Biochemist: The target is a bacterial HypC/HybG/HupF family hydrogenase formation chaperone.

Its sequence: MCLAIPGKVVAVTDENGLKMGTVDINGALTKACLEYVPDIQLGQYTIVHAGFALKIIDEEEAAESLKLWDELLGK

The starting minibinder: SEKEERYLRFLRREARSLLEDMLEIVKEYDPSSPRDRMQMYLHIDAFMGIISLIYELKGEENPAEEAKRIAVSYLGKSAEEMREMLLALESLIN

Predicted structure:
Amino acid sequence: MCLAIPGKVVAVTDENGLKMGTVDINGALTKACLEYVPDIQLGQYTIVHAGFALKIIDEEEAAESLKLWDELLGK
Amino acid sequence: SEKEERYLRFLRREARSLLEDMLEIVKEYDPSSPRDRMQMYLHIDAFMGIISLIYELKGEENPAEEAKRIAVSYLGKSAEEMREMLLALESLIN
């Protein structure tokens, strides 16, 4: 099951013409395509699903959501 | 339990947020655009993952797989048809 979980963008790179990001989800780094959130900046939070960043969210909402996701998923 | 009810309120809120995003995206949806179809697909898939969790927590028959199949069948339809399908998805947030 792939879930839309928040993470912080800690790196942005151009990989073969695609805007890619490294997203920190509770300390686990994962790569995500940023093409649907082209205005995202380093340090901003995003919802990642199936290897894609879907929307930009604020830090407070990300923190609350991550806490509930962690509790729900038993992490 | 009280913990389960808190999780359900959270999951319903997350599902509603994704549905609101999809309703905004559909305003300019072009079914002939692979980019638009992929964006909508990703939102539908995320939404159904949350619906699946809601029904698992409730201990009820899980509609997510069938609902996803139906919703995905709309990716090639008009923006208006997609919008009507999206509005129907609200009933799954239960």

Structural biologist: All structures and binding outcomes here are computer predictions, not measurements.

Biochemist: The first step makes Y7K, S78D and S91R in the binder. Y7 lies against target E71 and L72, hydrogen-bonding to E71's backbone; neither serine has a steady target partner. Can this be regarded as beneficial?

Structural biologist: No, it is predicted to be detrimental, and no reliable binding arrangement emerges. Losing the tyrosine is the likeliest cause, though the mutations aren't separated.

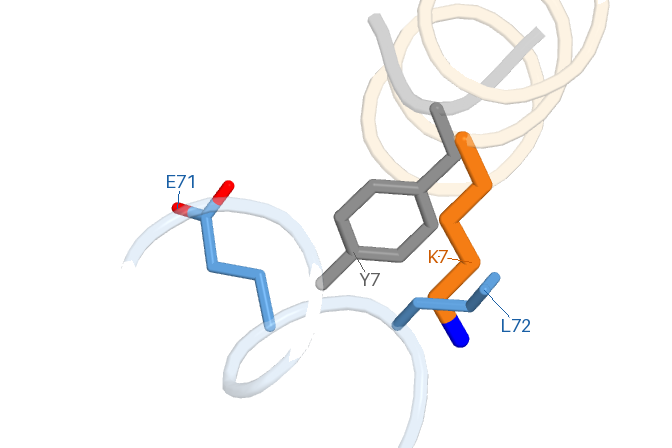
Binder Y7K near target E71 and L72, with the old side chain gray, the new one orange and target residues blue. In every panel, a dashed line is a polar contact in that particular model; some don't hold up in repeat predictions, and the text doesn't count them.

Biochemist: Binder R13 grazes target L68, D45 hydrogen-bonds to target H49, and L53 nestles against target M1, L3 and W69. How do R13K, D45N and L53Q affect affinity?

Structural biologist: Predicted affinity decreases sharply, and the binder's placement is uncertain. A polar amide among hydrophobic neighbours could be responsible, as could losing the charge beside the histidine.

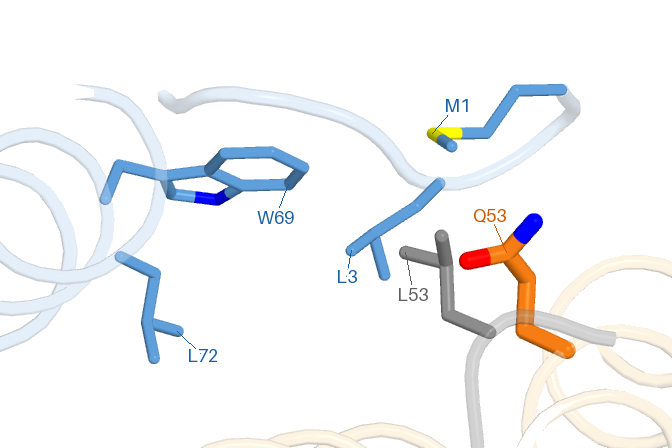
Binder L53Q with target M1, L3, W69 and L72.

Biochemist: Rate D45N, A46S and I50L. Binder D45 and A46 both meet target H49, while I50 brushes target W69.

Structural biologist: Very harmful, most likely, with no dependable complex predicted. D45N recurs, suggesting that H49 prefers an acidic partner, but it again comes with other mutations.

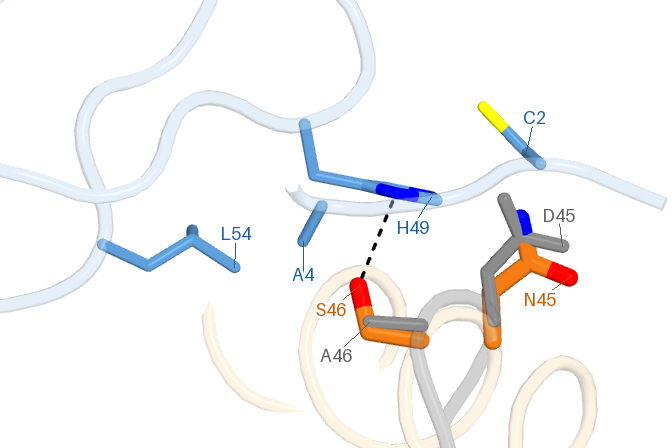
Binder A46S and D45N with target C2, A4, H49 and L54.

Biochemist: Binder S17, in the first helix, hydrogen-bonds to target K55. What's the binding outcome of S17A?

Structural biologist: No meaningful shift is predicted. Alanine only skims K55, so that bond seems dispensable. The starting design remains the running best.

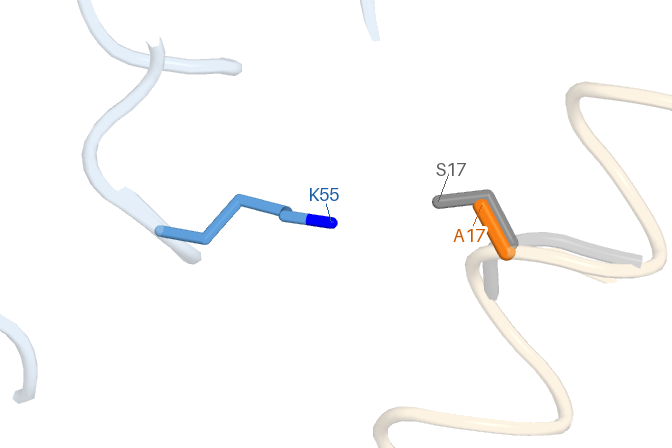
Binder S17A beside target K55.

Biochemist: Tell me what F10N, S17K and M38I do to affinity. Binder F10 rests on target S65, L68 and W69, S17 bonds to target K55, and M38 touches target Y36.

Structural biologist: They lower predicted affinity and leave the new contacts uncertain. Asparagine gives up a broad hydrophobic surface, and lysine may repel K55; either could contribute.

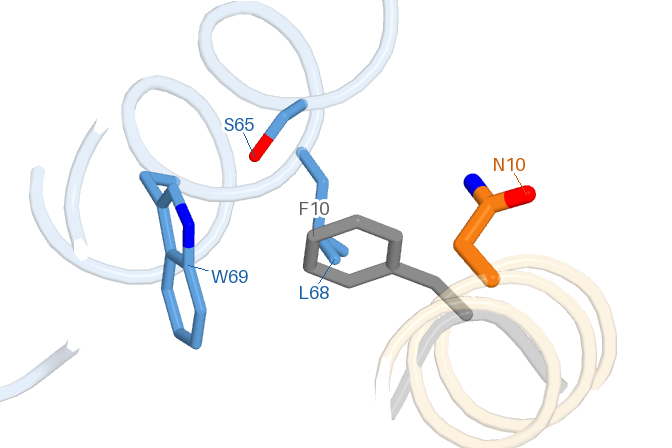
Binder F10N with target S65, L68 and W69.

Biochemist: Is Y7L alone beneficial? It replaces the binder ring lying on target E71 and L72.

Structural biologist: No, it is predicted to be strongly detrimental, with no trustworthy placement. Neither leucine nor lysine appears to substitute for tyrosine, suggesting that its flat ring, its hydroxyl or both matter.

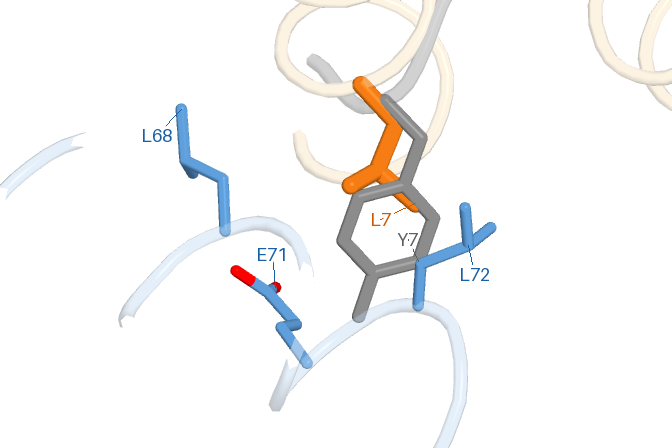
Binder Y7L with target L68, E71 and L72.

Biochemist: In the binder's second helix, Q39 contacts target Y36, H43 leans on target L54, and G49 scarcely reaches target M1 and L3. Evaluate Q39R, H43Y and G49D.

Structural biologist: Predicted affinity increases greatly, and this becomes the running best. Binder R39 preserves the packing and backbone hydrogen bond with Y36. Y43 still covers L54 and adds a hydrogen bond to its backbone, while D49 settles against M1. Tyrosine's longer reach and a side chain where glycine had none plausibly improve the fit, but no single mutation can take the credit.

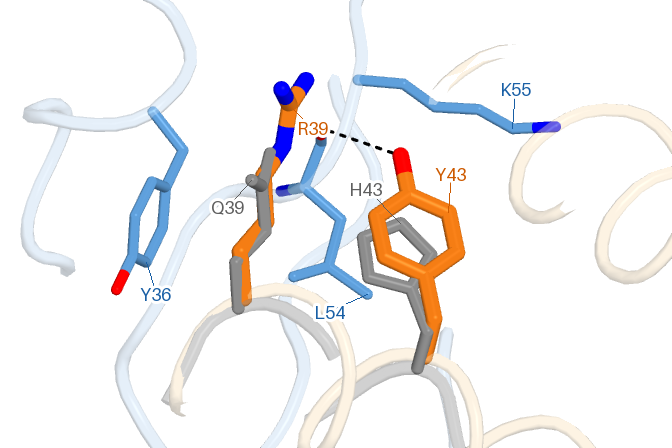
Binder Q39R and H43Y with target Y36, L54 and K55.

Biochemist: How would you rate F10Y, R35K and I50L? Binder F10 sits on target S65, L68 and W69, R35 hydrogen-bonds to target Y36 and E35's backbone, and I50 grazes target W69.

Structural biologist: Very harmful, by prediction. Binder Y10 keeps L68 but leaves W69 and bonds to target A4's backbone. K35 loses E35, and L50 brushes target C2 and L3. Binder Y7 and L11 also lose contacts, so the new hydroxyl may pull the first helix out of position, though its effect isn't isolated.

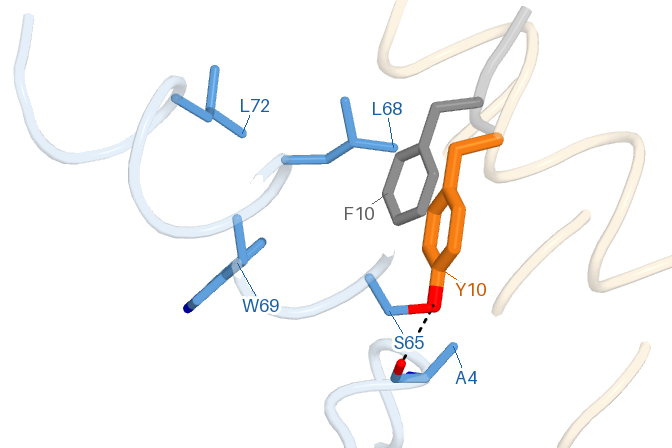
Binder F10Y with target A4, S65, L68, W69 and L72.

Biochemist: What's the outcome of S17R, D45A and I50V? The old residues meet target K55, H49 and, faintly, W69, respectively.

Structural biologist: A large reduction in predicted binding. Binder R17 forms a salt bridge with target E61, but A45 touches H49 without the hydrogen bond, and V50 has no steady contact. Every step replacing D45 has fared badly, which implicates it without proof.

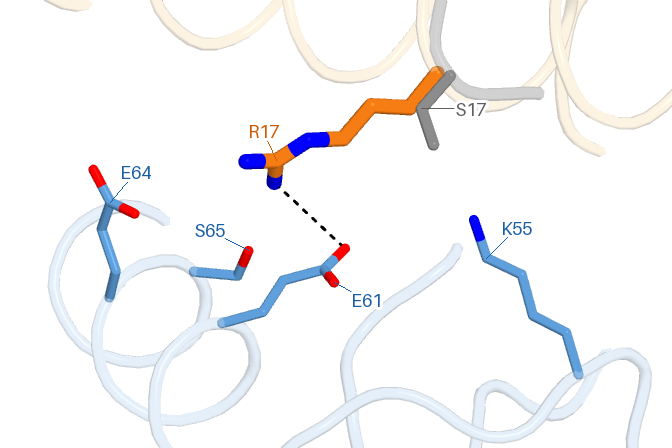
Binder S17R with target K55, E61, E64 and S65.

Biochemist: Binder L11 fits against target W69 and L72. What does L11F do to affinity?

Structural biologist: It lowers it, as modelled. Phenylalanine keeps those partners, but binder D49 loses target M1. Perhaps the bulkier ring shifts how the binder sits.

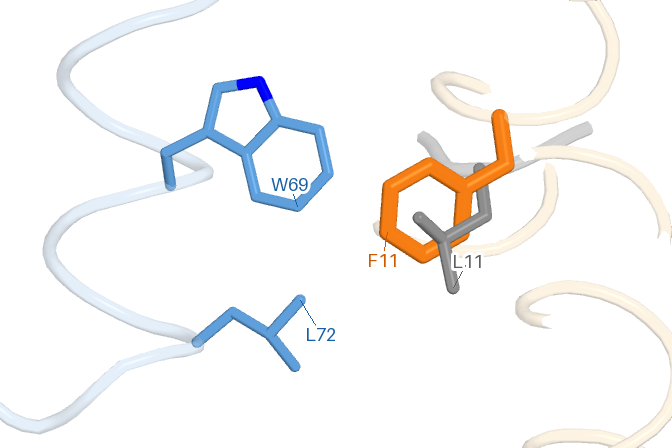
Binder L11F with target W69 and L72.

Biochemist: Can L53Q alone be considered beneficial? That binder leucine touches target M1, L3 and W69.

Structural biologist: No, it is predicted to be detrimental. Glutamine retains M1 and L3 but loses W69, and binder L11 parts from target W69 and L72. A polar group probably suits this hydrophobic cluster poorly.

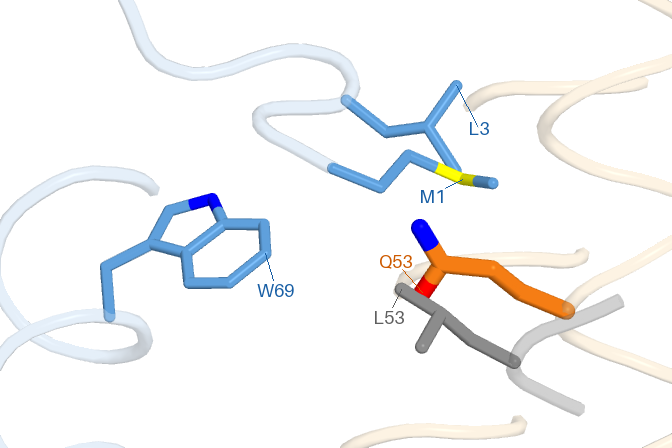
Binder L53Q with target M1, L3 and W69.

Biochemist: Evaluate L53I, replacing the same leucine in that cluster.

Structural biologist: Computed affinity decreases. Isoleucine keeps target W69 but loses M1 and L3. Hydrophobicity alone seems insufficient: leucine branches farther from the backbone, which may let it span the patch.

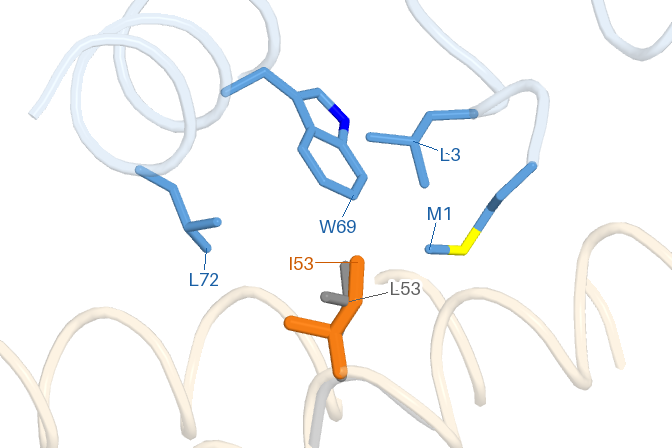
Binder L53I with target M1, L3, W69 and L72.

Biochemist: Rate L11E, R35W and R39H. Binder L11 contacts target W69 and L72, both arginines engage target Y36, and R35 also bonds to target E35's backbone.

Structural biologist: Very harmful, the prediction suggests. Binder W35 and H39 hold on to Y36, but the bond to E35 disappears, and E11 hardly reaches W69. A charge in the hydrophobic patch is a plausible culprit, although the other mutations may contribute.

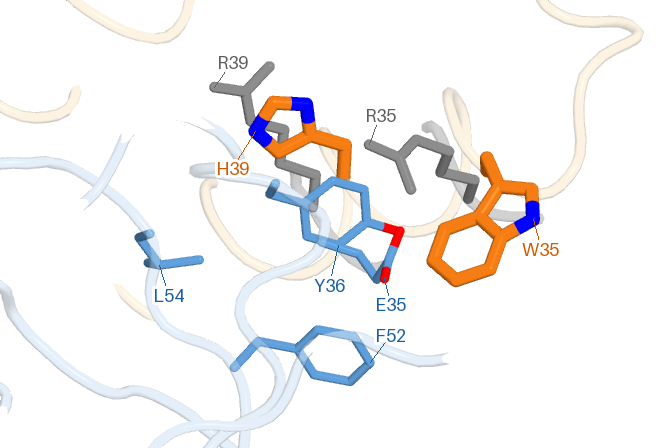
Binder R35W and R39H with target E35, Y36, F52 and L54.

Biochemist: Binder E4, early in the first helix, has no lasting target contact. What's the outcome of E4I?

Structural biologist: A predicted improvement, carried forward as the running best. Isoleucine has no steady partner either, so the contacts don't explain the gain.

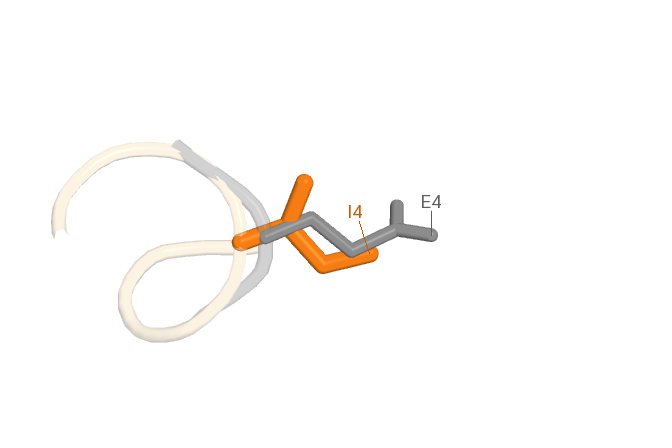
Binder E4I, with no target residue close enough to draw.

Biochemist: Binder V72, in the third helix, also lacks a steady target contact. What does V72I do to affinity?

Structural biologist: It leaves predicted affinity about unchanged and isn't kept. Isoleucine stays off the interface too, which probably explains why.

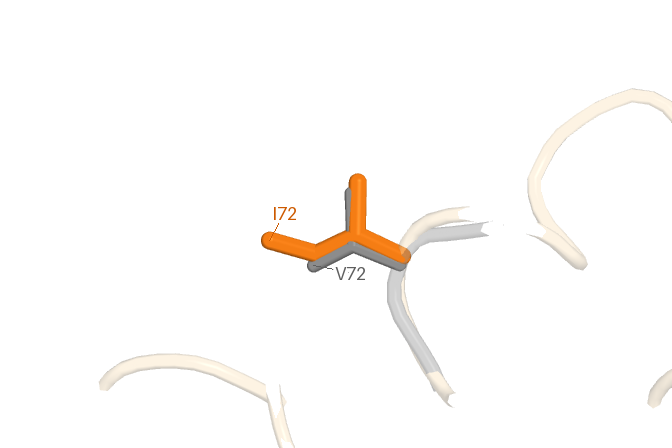
Binder V72I, with no target residue near enough to show.

Biochemist: In the running best, binder R13 forms a salt bridge with target E64. Is R13S beneficial?

Structural biologist: No, it is predicted to be detrimental. Serine makes no persistent target contact, presumably lacking the reach and charge to pair with E64.

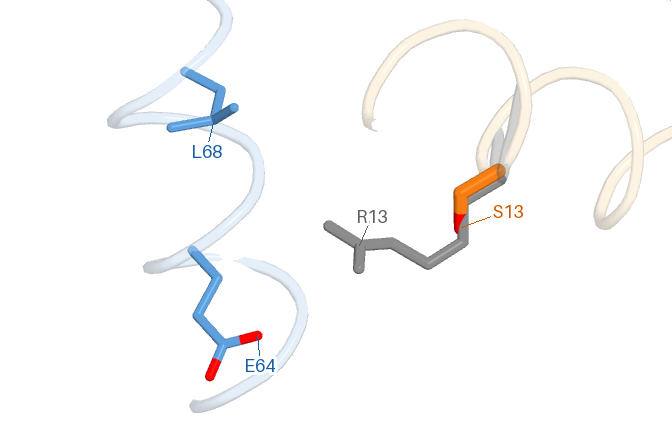
Binder R13S with target E64 and L68.

Biochemist: Which design is best overall?

Structural biologist: The one carrying E4I, Q39R, H43Y and G49D, with a confidently modelled interface and far better predicted binding than the start.

Its sequence: SEKIERYLRFLRREARSLLEDMLEIVKEYDPSSPRDRMRMYLYIDAFMDIISLIYELKGEENPAEEAKRIAVSYLGKSAEEMREMLLALESLIN

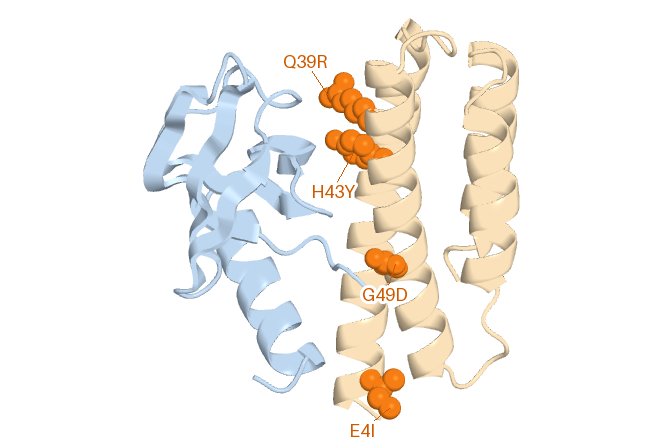
The final complex, with the target pale blue, the binder pale orange and side chains that differ from the start as orange spheres.

Biochemist: What does this target want from a binder?

Structural biologist: The predictions favor closely fitted aromatic and hydrophobic side chains against the target helix bearing L68, W69 and L72: tyrosine at binder position 7, phenylalanine at 10, and leucines at 11 and 53, the latter also reaching target M1 and L3. Single mutations support 7, 11 and 53, along with arginine at 13 opposite target E64. Binder R6 and D21 form salt bridges with target E71 and K55, but their importance is untested.

Along the binder's second helix, the predictions favor packing combined with hydrogen bonds: R35 and R39 at target Y36, Y43 at target L54, D45 at target H49, and D49 at target M1 and C2's backbone. That evidence comes from combined mutations, so it is less specific.

They argue against removing the ring at 7, enlarging 11, making 53 polar or differently branched, and trading the arginine at 13 for a short, neutral residue. More tentatively, they discourage altering F10, charging position 11 or neutralizing D45.